Side-chain preferences of an antibody interface with a Thomasclavelia DNA-packaging protein

An aspartate in the middle of a strongly acidic loop was the most distinctive residue of the site, which also took in hydrophobic side chains from neighbouring helices. The target was a DNA-packaging protein from Thomasclavelia, possibly a single domain of it, and the binder was an antibody Fv. All structures and binding effects described here were predicted by computation, and none was measured experimentally.

Target sequence: MDQKNKSFYLEKIKILLDIDDTDIYDSKIEILLSGAINTLKKAGIPEIEKDSELATNYAICLALETSKLMDMDFNSDILQRLYITSVVTLRTEFTDEK

Starting design: VH: EVQLVQSGPELKKPGASVKVSCKASGYEFTDYRINWVRQAPGQGLEWMGWIKTNTGEPTYADDFKGRFVFSLDTSVSTAYLQISSLKAEDTAVYYCERRGLSSNWGQGTLVTVSS VL: DIQVTQSPSSLSASVGDRVTITCITSTDTLYNLNWYQQKPGKVPKLLISGADYRAPGVPSRFSGSGSGTDFTLTISSLQPEDVATYYCLQHYNYPRTFGQGTKVEIK

Here is the predicted structure of the unmutated complex.
Amino acid sequence: MDQKNKSFYLEKIKILLDIDDTDIYDSKIEILLSGAINTLKKAGIPEIEKDSELATNYAICLALETSKLMDMDFNSDILQRLYITSVVTLRTEFTDEK
Amino acid sequence: EVQLVQSGPELKKPGASVKVSCKASGYEFTDYRINWVRQAPGQGLEWMGWIKTNTGEPTYADDFKGRFVFSLDTSVSTAYLQISSLKAEDTAVYYCERRGLSSNWGQGTLVTVSS
Amino acid sequence: DIQVTQSPSSLSASVGDRVTITCITSTDTLYNLNWYQQKPGKVPKLLISGADYRAPGVPSRFSGSGSGTDFTLTISSLQPEDVATYYCLQHYNYPRTFGQGTKVEIK
């Protein structure tokens, strides 16, 4: 993932986890973002450009995967529901019709 | 206890400049961004932008790009808002705010611009 | 910029009434919507974060709901100390944008 996409998704993850008011977790989130990307790739979801119509769905998936890796006690039923919908949307978009 | 203490009220003429200070205490100043919010008399709240306190990098909402400058002095845990070429429509209360585990607001600084 | 429209602009209600304030955003803001209370002559105070999470120390008569573009702040039983202007704030996209405010008064 190039630096412009990384910076975009870092900020979106922070917004979704309600920590965009601080920068103290940025180094940790950047490391965990690589893990989240790999988890989603294994689930059939490729890296998605920040300008894509699917960028919001991808950001939601990255935020939840990152929160799991940070072992955060993040209590948002709404994020969890949005994750489920986003995974379905992204897997449908990238379903292999080979 | 987190506190944000702002400088006192200012009375200015059009064309002048003003610098509002916001001194933070009770936490590590460079850990949290400082937001600036404007409230014109009898009007609502308007987000002006923020400054990253670890780097000094500002972000401005579009209406505040130009005459409005955010800055810091980390040695005294203080954020600043400078407004140049003051206009009558700049008359407002200006708040600094730190969001984190809690939402903490300065007491506000009234800037009055009148001829 | 995401436009945020509150309704009503003002309301007058009796002590004990249920009060509902709505906030509509021009595009999807997911759950990234906060509610603030500003009592006359006072600084704003956070009431609700993340659409429905009550900030520490906020009375249980305040609740938030909604997601996407439609959000609601409810005061289940209006009290005299609730006379204030209430603002919503979307913080999903920058710039962050406030609603125009709802002034709540007692009859």

Numbering runs sequentially along each chain. Antibody residues are marked heavy or light, and all others belong to the target.

In the starting model, that aspartate, Asp20, formed a salt bridge with light Arg96. Heavy Arg99 paired with Asp18, and heavy Arg33 with Glu11 and Asp23. On the helices, light Leu30 rested against Thr56, Ile60 and Leu82, while light Tyr31 touched Leu16, Ile78, Leu79 and Leu82. This design served as the first lead.

1. Heavy Arg99 to Lys and light His91 to Trp gave a design inferior to the current lead by the score. In CDR-H3, the lysine kept the salt bridge to Asp18, added one to Asp20 and touched Asp21. In CDR-L3, the tryptophan packed against Ile15, Asp18 and Asp20, where histidine had made little contact. However, heavy Arg33, light Tyr31 and light Tyr94 each lost a packing contact, suggesting that a bulky ring beside the acidic loop may have disturbed its neighbours. Neither substitution was kept.

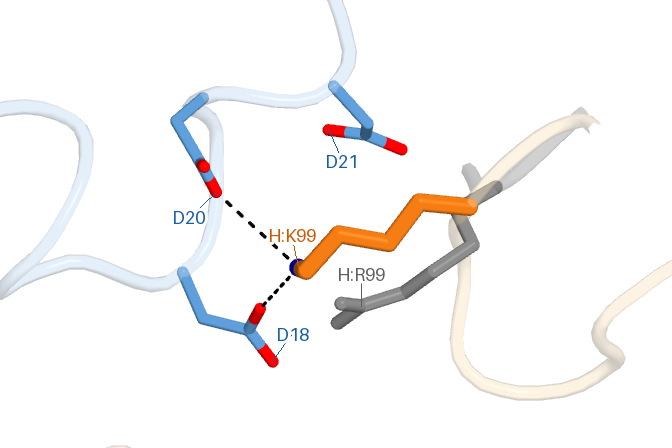
Heavy Arg99 to Lys beside Asp18, Asp20 and Asp21, with the old side chain gray, the new one orange and target residues blue. Each close-up shows one of several predicted models, with close polar atoms joined by dashes; some don't hold up in repeat predictions, and the text doesn't count them.

2. Light Asn32 to Val, with light Tyr53 to Asn, proved superior by the score. In CDR-L1, position 32 exchanged a hydrogen bond to the Ile15 backbone for packing against that residue, a plausible fit between two branched hydrocarbon side chains. Position 53, in CDR-L2, had no persistent contact in either form. Light Tyr92 also reached Leu16, while light Tyr94 lost its hydrogen bond to Asp20. The separate contributions were unresolved, and both substitutions passed into the new lead.

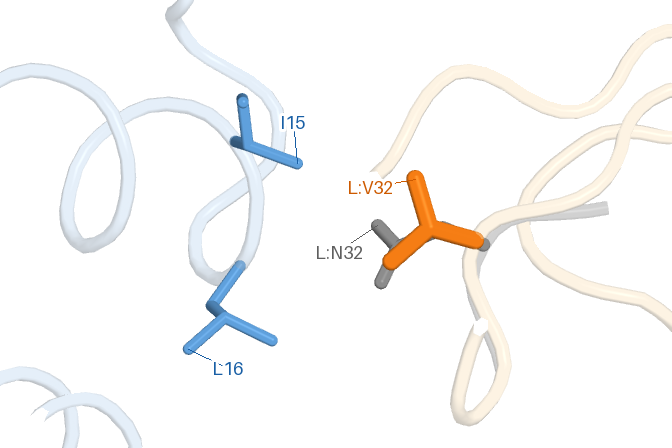
Light Asn32 to Val, shown with Ile15 and Leu16.

3. The next design combined heavy Lys52 to Arg with light Leu30 to Phe, and the score placed it below the current lead. The CDR-H2 lysine had only rested against Asp23, whereas arginine formed salt bridges with Glu11 and Asp23 but also approached the positive Lys14. Phenylalanine touched Leu82 as well as Thr56 and Ile60. Charge repulsion or a poorly fitting ring may have outweighed these additions, and the pair was discarded.

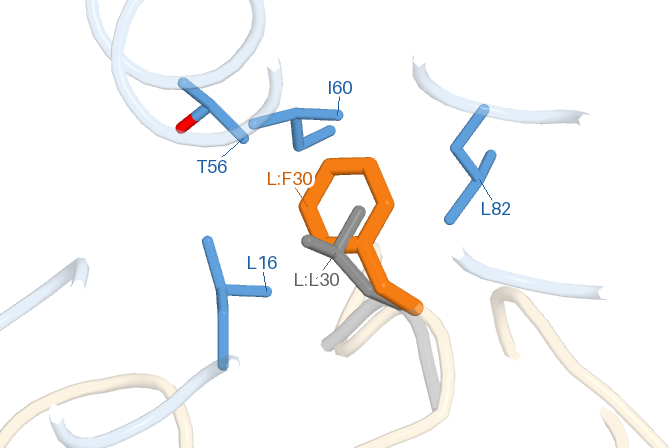
Light Leu30 to Phe among Leu16, Thr56, Ile60 and Leu82.

4. With light Thr29 to Ile alone, the design was superior by the score. Neither side chain at this CDR-L1 position engaged the target consistently. Elsewhere, light His91 gained a hydrogen bond to Asp20 and light Tyr92 lost contact with Leu16. An indirect effect on loop shape was possible, but the contacts offered no clear explanation. The isoleucine was carried forward.

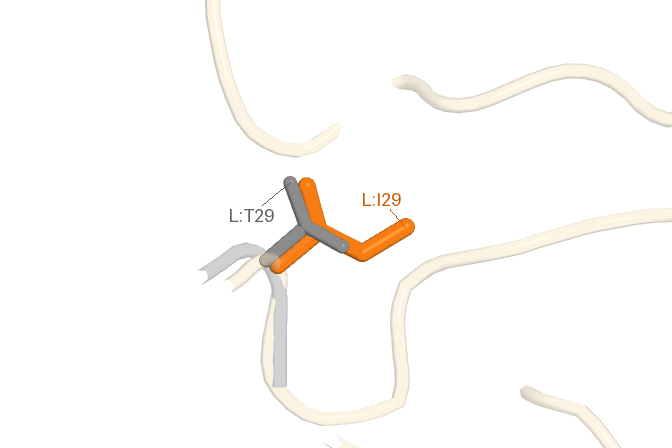
Light Thr29 to Ile, with no target residue near enough to be drawn.

5. Heavy Asn35 to Lys and light Tyr92 to His together left the score essentially unchanged. The lysine, in CDR-H1, turned a marginal contact with Asp21 into a salt bridge. The smaller histidine, in CDR-L3, lost the packing and backbone hydrogen bond that tyrosine had made with Lys12. Hydrogen bonds from light Asn93 to Lys12 and from heavy Arg33 to the Asp20 backbone also disappeared. Gains and losses may have cancelled, and the current lead stood.

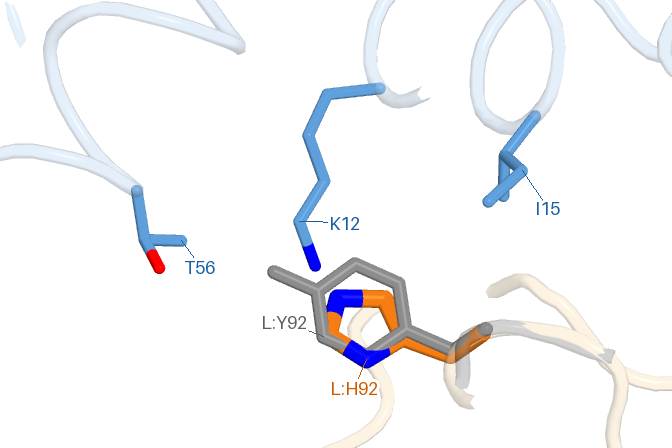
Light Tyr92 to His near Lys12, Ile15 and Thr56.

6. Changing light Tyr31 to Lys and light Ser49 to Trp produced a markedly inferior design by the score. The tyrosine had hydrogen-bonded to the Leu16 backbone and lain against Leu16, Ile78, Leu79 and Leu82, of which lysine retained only Ile78. At framework position 49, tryptophan packed against Asp18, which serine had scarcely reached. Replacing a broad ring with a flexible, charged chain on a hydrophobic surface was the likelier cause, although it was not isolated. Both changes were dropped.

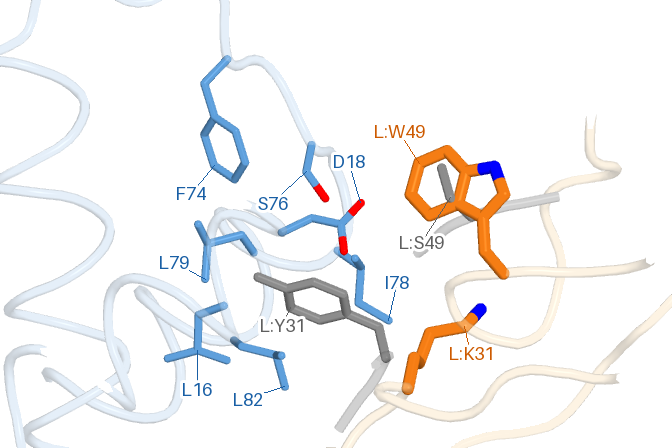
Light Tyr31 to Lys and light Ser49 to Trp, with Leu16, Asp18, Ile78, Leu79 and Leu82 among the target residues drawn.

7. Light Leu30 to Met, paired with light Tyr92 to Phe, was inferior by the score. Each new side chain kept its predecessor's partners: Thr56, Ile60 and Leu82 for methionine, and Lys12 for phenylalanine. Heavy Arg99 exchanged packing against Asp21 for a salt bridge to Asp20, and light His91 lost its hydrogen bond to Asp20. Methionine's greater flexibility may have carried a cost, but the contacts did not settle the cause. The current lead was retained.

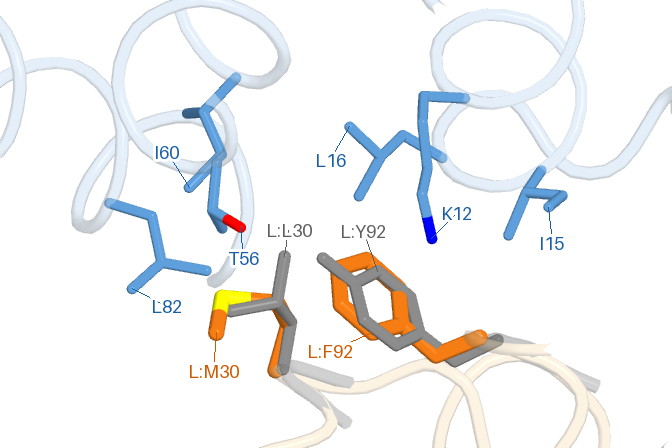
Light Leu30 to Met and light Tyr92 to Phe, shown with Lys12, Ile15, Leu16, Thr56, Ile60 and Leu82.

8. Light Tyr92 to Trp scored on a par with the current lead. The larger ring preserved both interactions with Lys12 and spread onto Ile15, Leu16 and Thr56. There was evidently room for it, but the wider contact brought no predicted advantage, and it was not adopted.

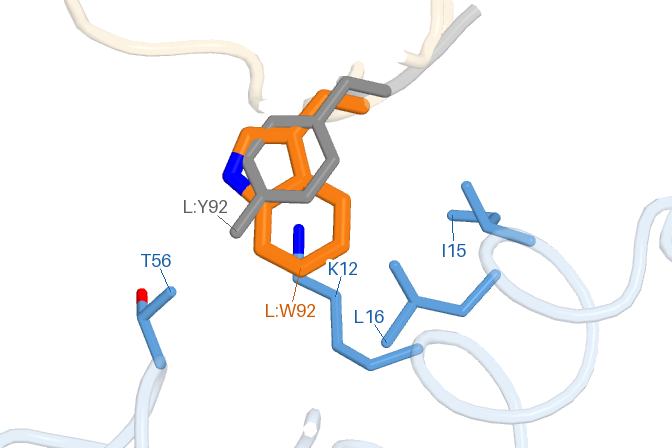
Light Tyr92 to Trp against Lys12, Ile15, Leu16 and Thr56.

9. Heavy Asn54 to His, heavy Arg99 to Met, light Ala51 to Ile and light His91 to Lys were introduced together, and the result was inferior by the score. Heavy His54 only grazed Asp23 and Ile24, while light Ile51 gained packing against Ile78. Methionine lay against Asp20 and Asp21 but could not reproduce the arginine's salt bridge to Asp18. Light Lys91 bridged to both Asp18 and Asp20, replacing the histidine's hydrogen bond to Asp20. As in design 1, altering heavy Arg99 and light His91 together accompanied a decline, hinting that the original pair suited the acidic loop better. None of the four was kept.

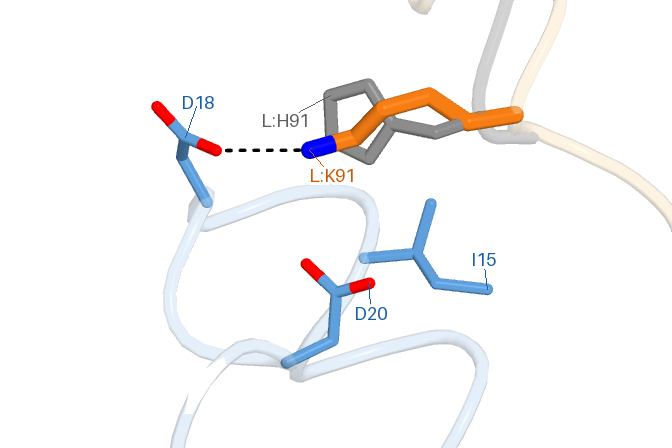
Light His91 to Lys beside Ile15, Asp18 and Asp20.

10. Heavy Trp50 to Ile made no appreciable difference to the score. The CDR-H2 ring had rested against Asp20, whereas the smaller isoleucine only brushed Asp21. Heavy Arg99 gained salt bridges to both aspartates, perhaps compensating, although heavy Glu97 came close to the like charge of Asp21. Tryptophan remained in the current lead.

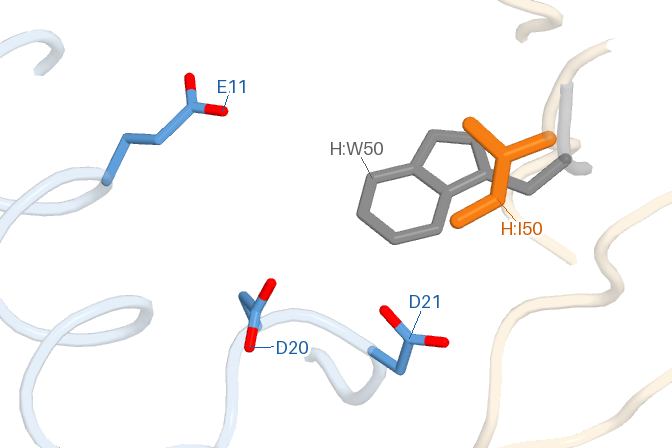
Heavy Trp50 to Ile near Glu11, Asp20 and Asp21.

11. Heavy Gly100 to Tyr, light Ser49 to Met, light Asp52 to Ile and light Tyr92 to Phe yielded a superior design by the score. Where glycine had made no lasting contact, the CDR-H3 tyrosine packed against Ile19, Thr22 and Tyr25 and hydrogen-bonded to Tyr25. In CDR-L2, isoleucine replaced a charge at the edge of Ile78 with packing against Asn75 and Ile78. Light Met49 lay only loosely near Asp18 and Phe74, and light Phe92 kept the backbone hydrogen bond to Lys12 but not the packing. Light Tyr31 also reached Phe74 and Asn75, and heavy Arg99 bridged to Asp21. Covering more nonpolar surface probably helped, though no single substitution could be credited. All four entered the new lead.

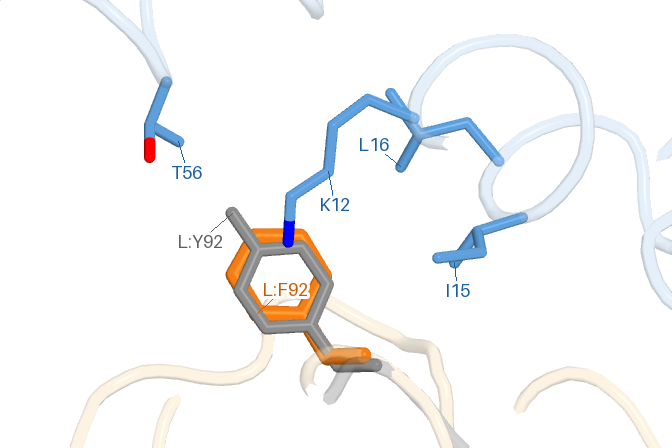
Light Tyr92 to Phe, shown with Lys12, Ile15, Leu16 and Thr56.

12. Heavy Arg33 to Lys with light Tyr31 to Lys was far inferior to the current lead by the score. In CDR-H1, heavy Lys33 preserved the contacts with Asp20, Asp21 and Asp23 but lost the salt bridge to Glu11, perhaps for want of arginine's broad charged group. Light Lys31 again held only Ile78, and light Gly50 and light Ile52 lost their contacts with Asn75. Both designs carrying light Lys31 had fallen steeply, which implicated that substitution without isolating it. The pair was rejected.

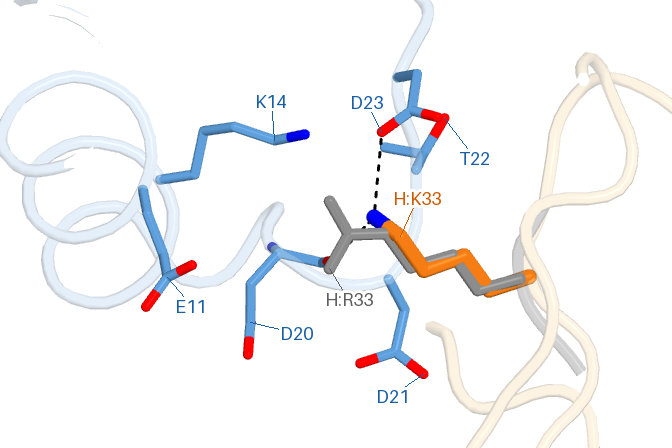
Heavy Arg33 to Lys among Glu11, Lys14, Asp20, Asp21, Thr22 and Asp23.

13. After heavy Tyr32 to Phe and light Tyr94 to Leu, the score was about the same. The CDR-H1 phenylalanine rested against Thr22 as tyrosine had, suggesting that this contact needed no hydroxyl. In CDR-L3, leucine gave up hydrogen bonds to Glu11 and Asp20 and packing against Glu11 and Ile15. Heavy Trp50, heavy Arg99 and heavy Tyr100 each lost a contact too. Why these losses cost so little was unclear, and the current lead was left unaltered.

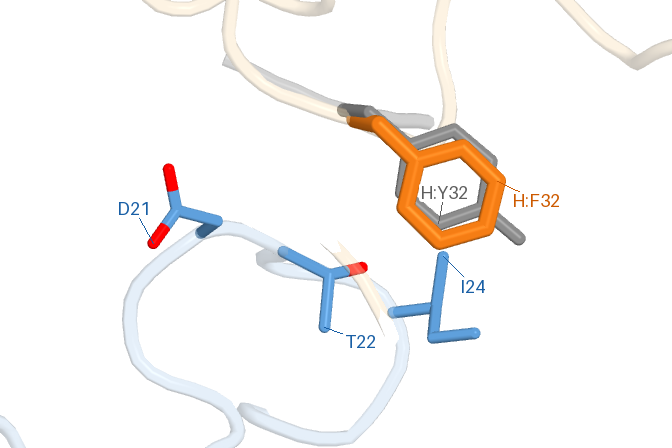
Heavy Tyr32 to Phe beside Asp21, Thr22 and Ile24.

14. Light Phe92 to Trp was neither superior nor inferior by the score. As in design 8, tryptophan maintained the backbone hydrogen bond to Lys12 and packed against Lys12, Ile15, Leu16 and Thr56. Extra ring area again appeared to add little here, and phenylalanine stayed.

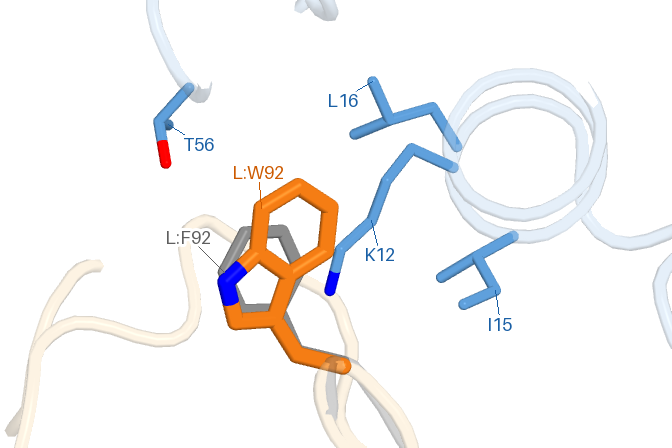
Light Phe92 to Trp against Lys12, Ile15, Leu16 and Thr56.

15. Heavy Asn35 to Ala gave a score comparable to that of the current lead. The asparagine had by then acquired a hydrogen bond to Asp21, which alanine could not make. Heavy Trp50 gained contact with Asp21, and heavy Tyr100 lost its packing against Tyr25. With other residues already engaging Asp21, the hydrogen bond may have been redundant. The substitution was not taken forward.

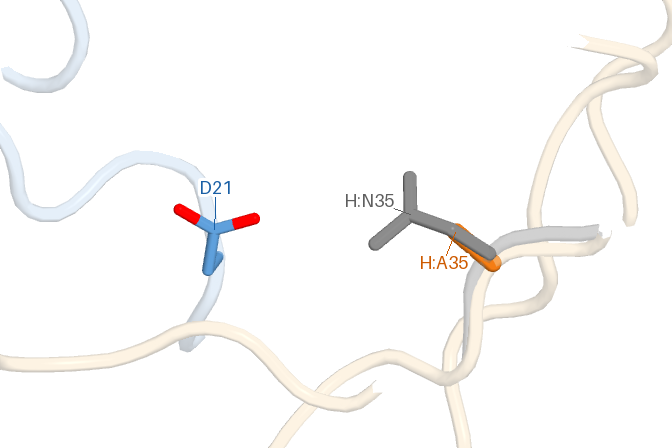
Heavy Asn35 to Ala near Asp21.

16. For light Tyr94 to Lys, the score showed no clear change. Despite the nearby Glu11 and Asp20, lysine formed no persistent contact, and the tyrosine's hydrogen bonds and packing were lost. Heavy Arg99 gained a salt bridge to Asp20, while heavy Trp50 lost contact with it. Together with design 13, this suggested that the tyrosine contributed less than its contacts implied. The current lead was kept.

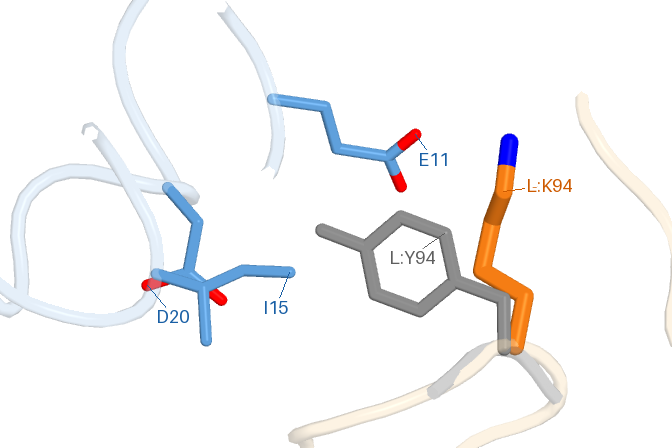
Light Tyr94 to Lys, shown with Glu11, Ile15 and Asp20.

The best design overall was design 11, which was far superior to the start by the score and had a confidently predicted interface. It carried heavy Tyr100 and light Ile29, Val32, Met49, Ile52, Asn53 and Phe92. In its model, light Asn53 and the backbone of light Gly50 both hydrogen-bonded to Asn75.

Final design: VH: EVQLVQSGPELKKPGASVKVSCKASGYEFTDYRINWVRQAPGQGLEWMGWIKTNTGEPTYADDFKGRFVFSLDTSVSTAYLQISSLKAEDTAVYYCERRYLSSNWGQGTLVTVSS VL: DIQVTQSPSSLSASVGDRVTITCITSTDILYVLNWYQQKPGKVPKLLIMGAINRAPGVPSRFSGSGSGTDFTLTISSLQPEDVATYYCLQHFNYPRTFGQGTKVEIK

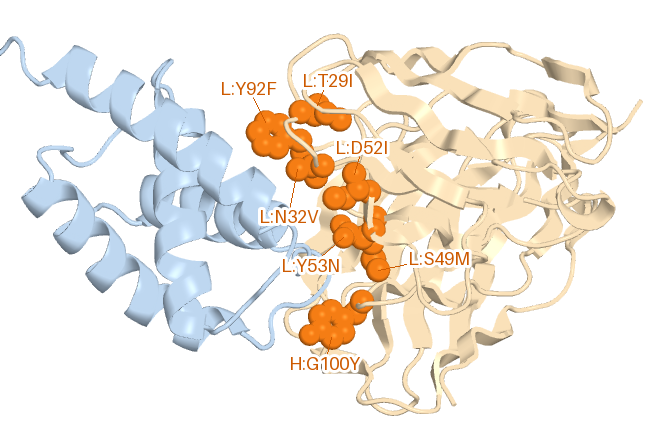
The final complex, with the target pale blue, the binder pale orange and side chains that differ from the start shown as orange spheres.

The predictions favored a binder that met the acidic residues with well-placed polar groups: heavy Arg33 at Glu11 and Asp23, heavy Arg99 at Asp18 and Asp21, and light His91 and light Arg96 at Asp20. On the helices they favored an aromatic ring at light 31, leucine at light 30, and branched hydrophobic side chains at light 32 and light 52, facing Ile15 and Ile78 respectively. A tyrosine at heavy 100 covered Ile19 and Tyr25, and isoleucine at light 29 was preferred without touching the target. Except for that isoleucine, these preferences were inferred from combined substitutions or from modelled contacts alone.

Heavy 35, heavy 50, light 92 and light 94 tolerated the single replacements tried, and neither added salt bridges nor larger rings reliably improved the predictions. They argued most strongly against lysine at light 31, on the hydrophobic surface, and more tentatively against replacing light Leu30, exchanging heavy Arg99 and light His91 together, or bringing further positive charge near Lys14.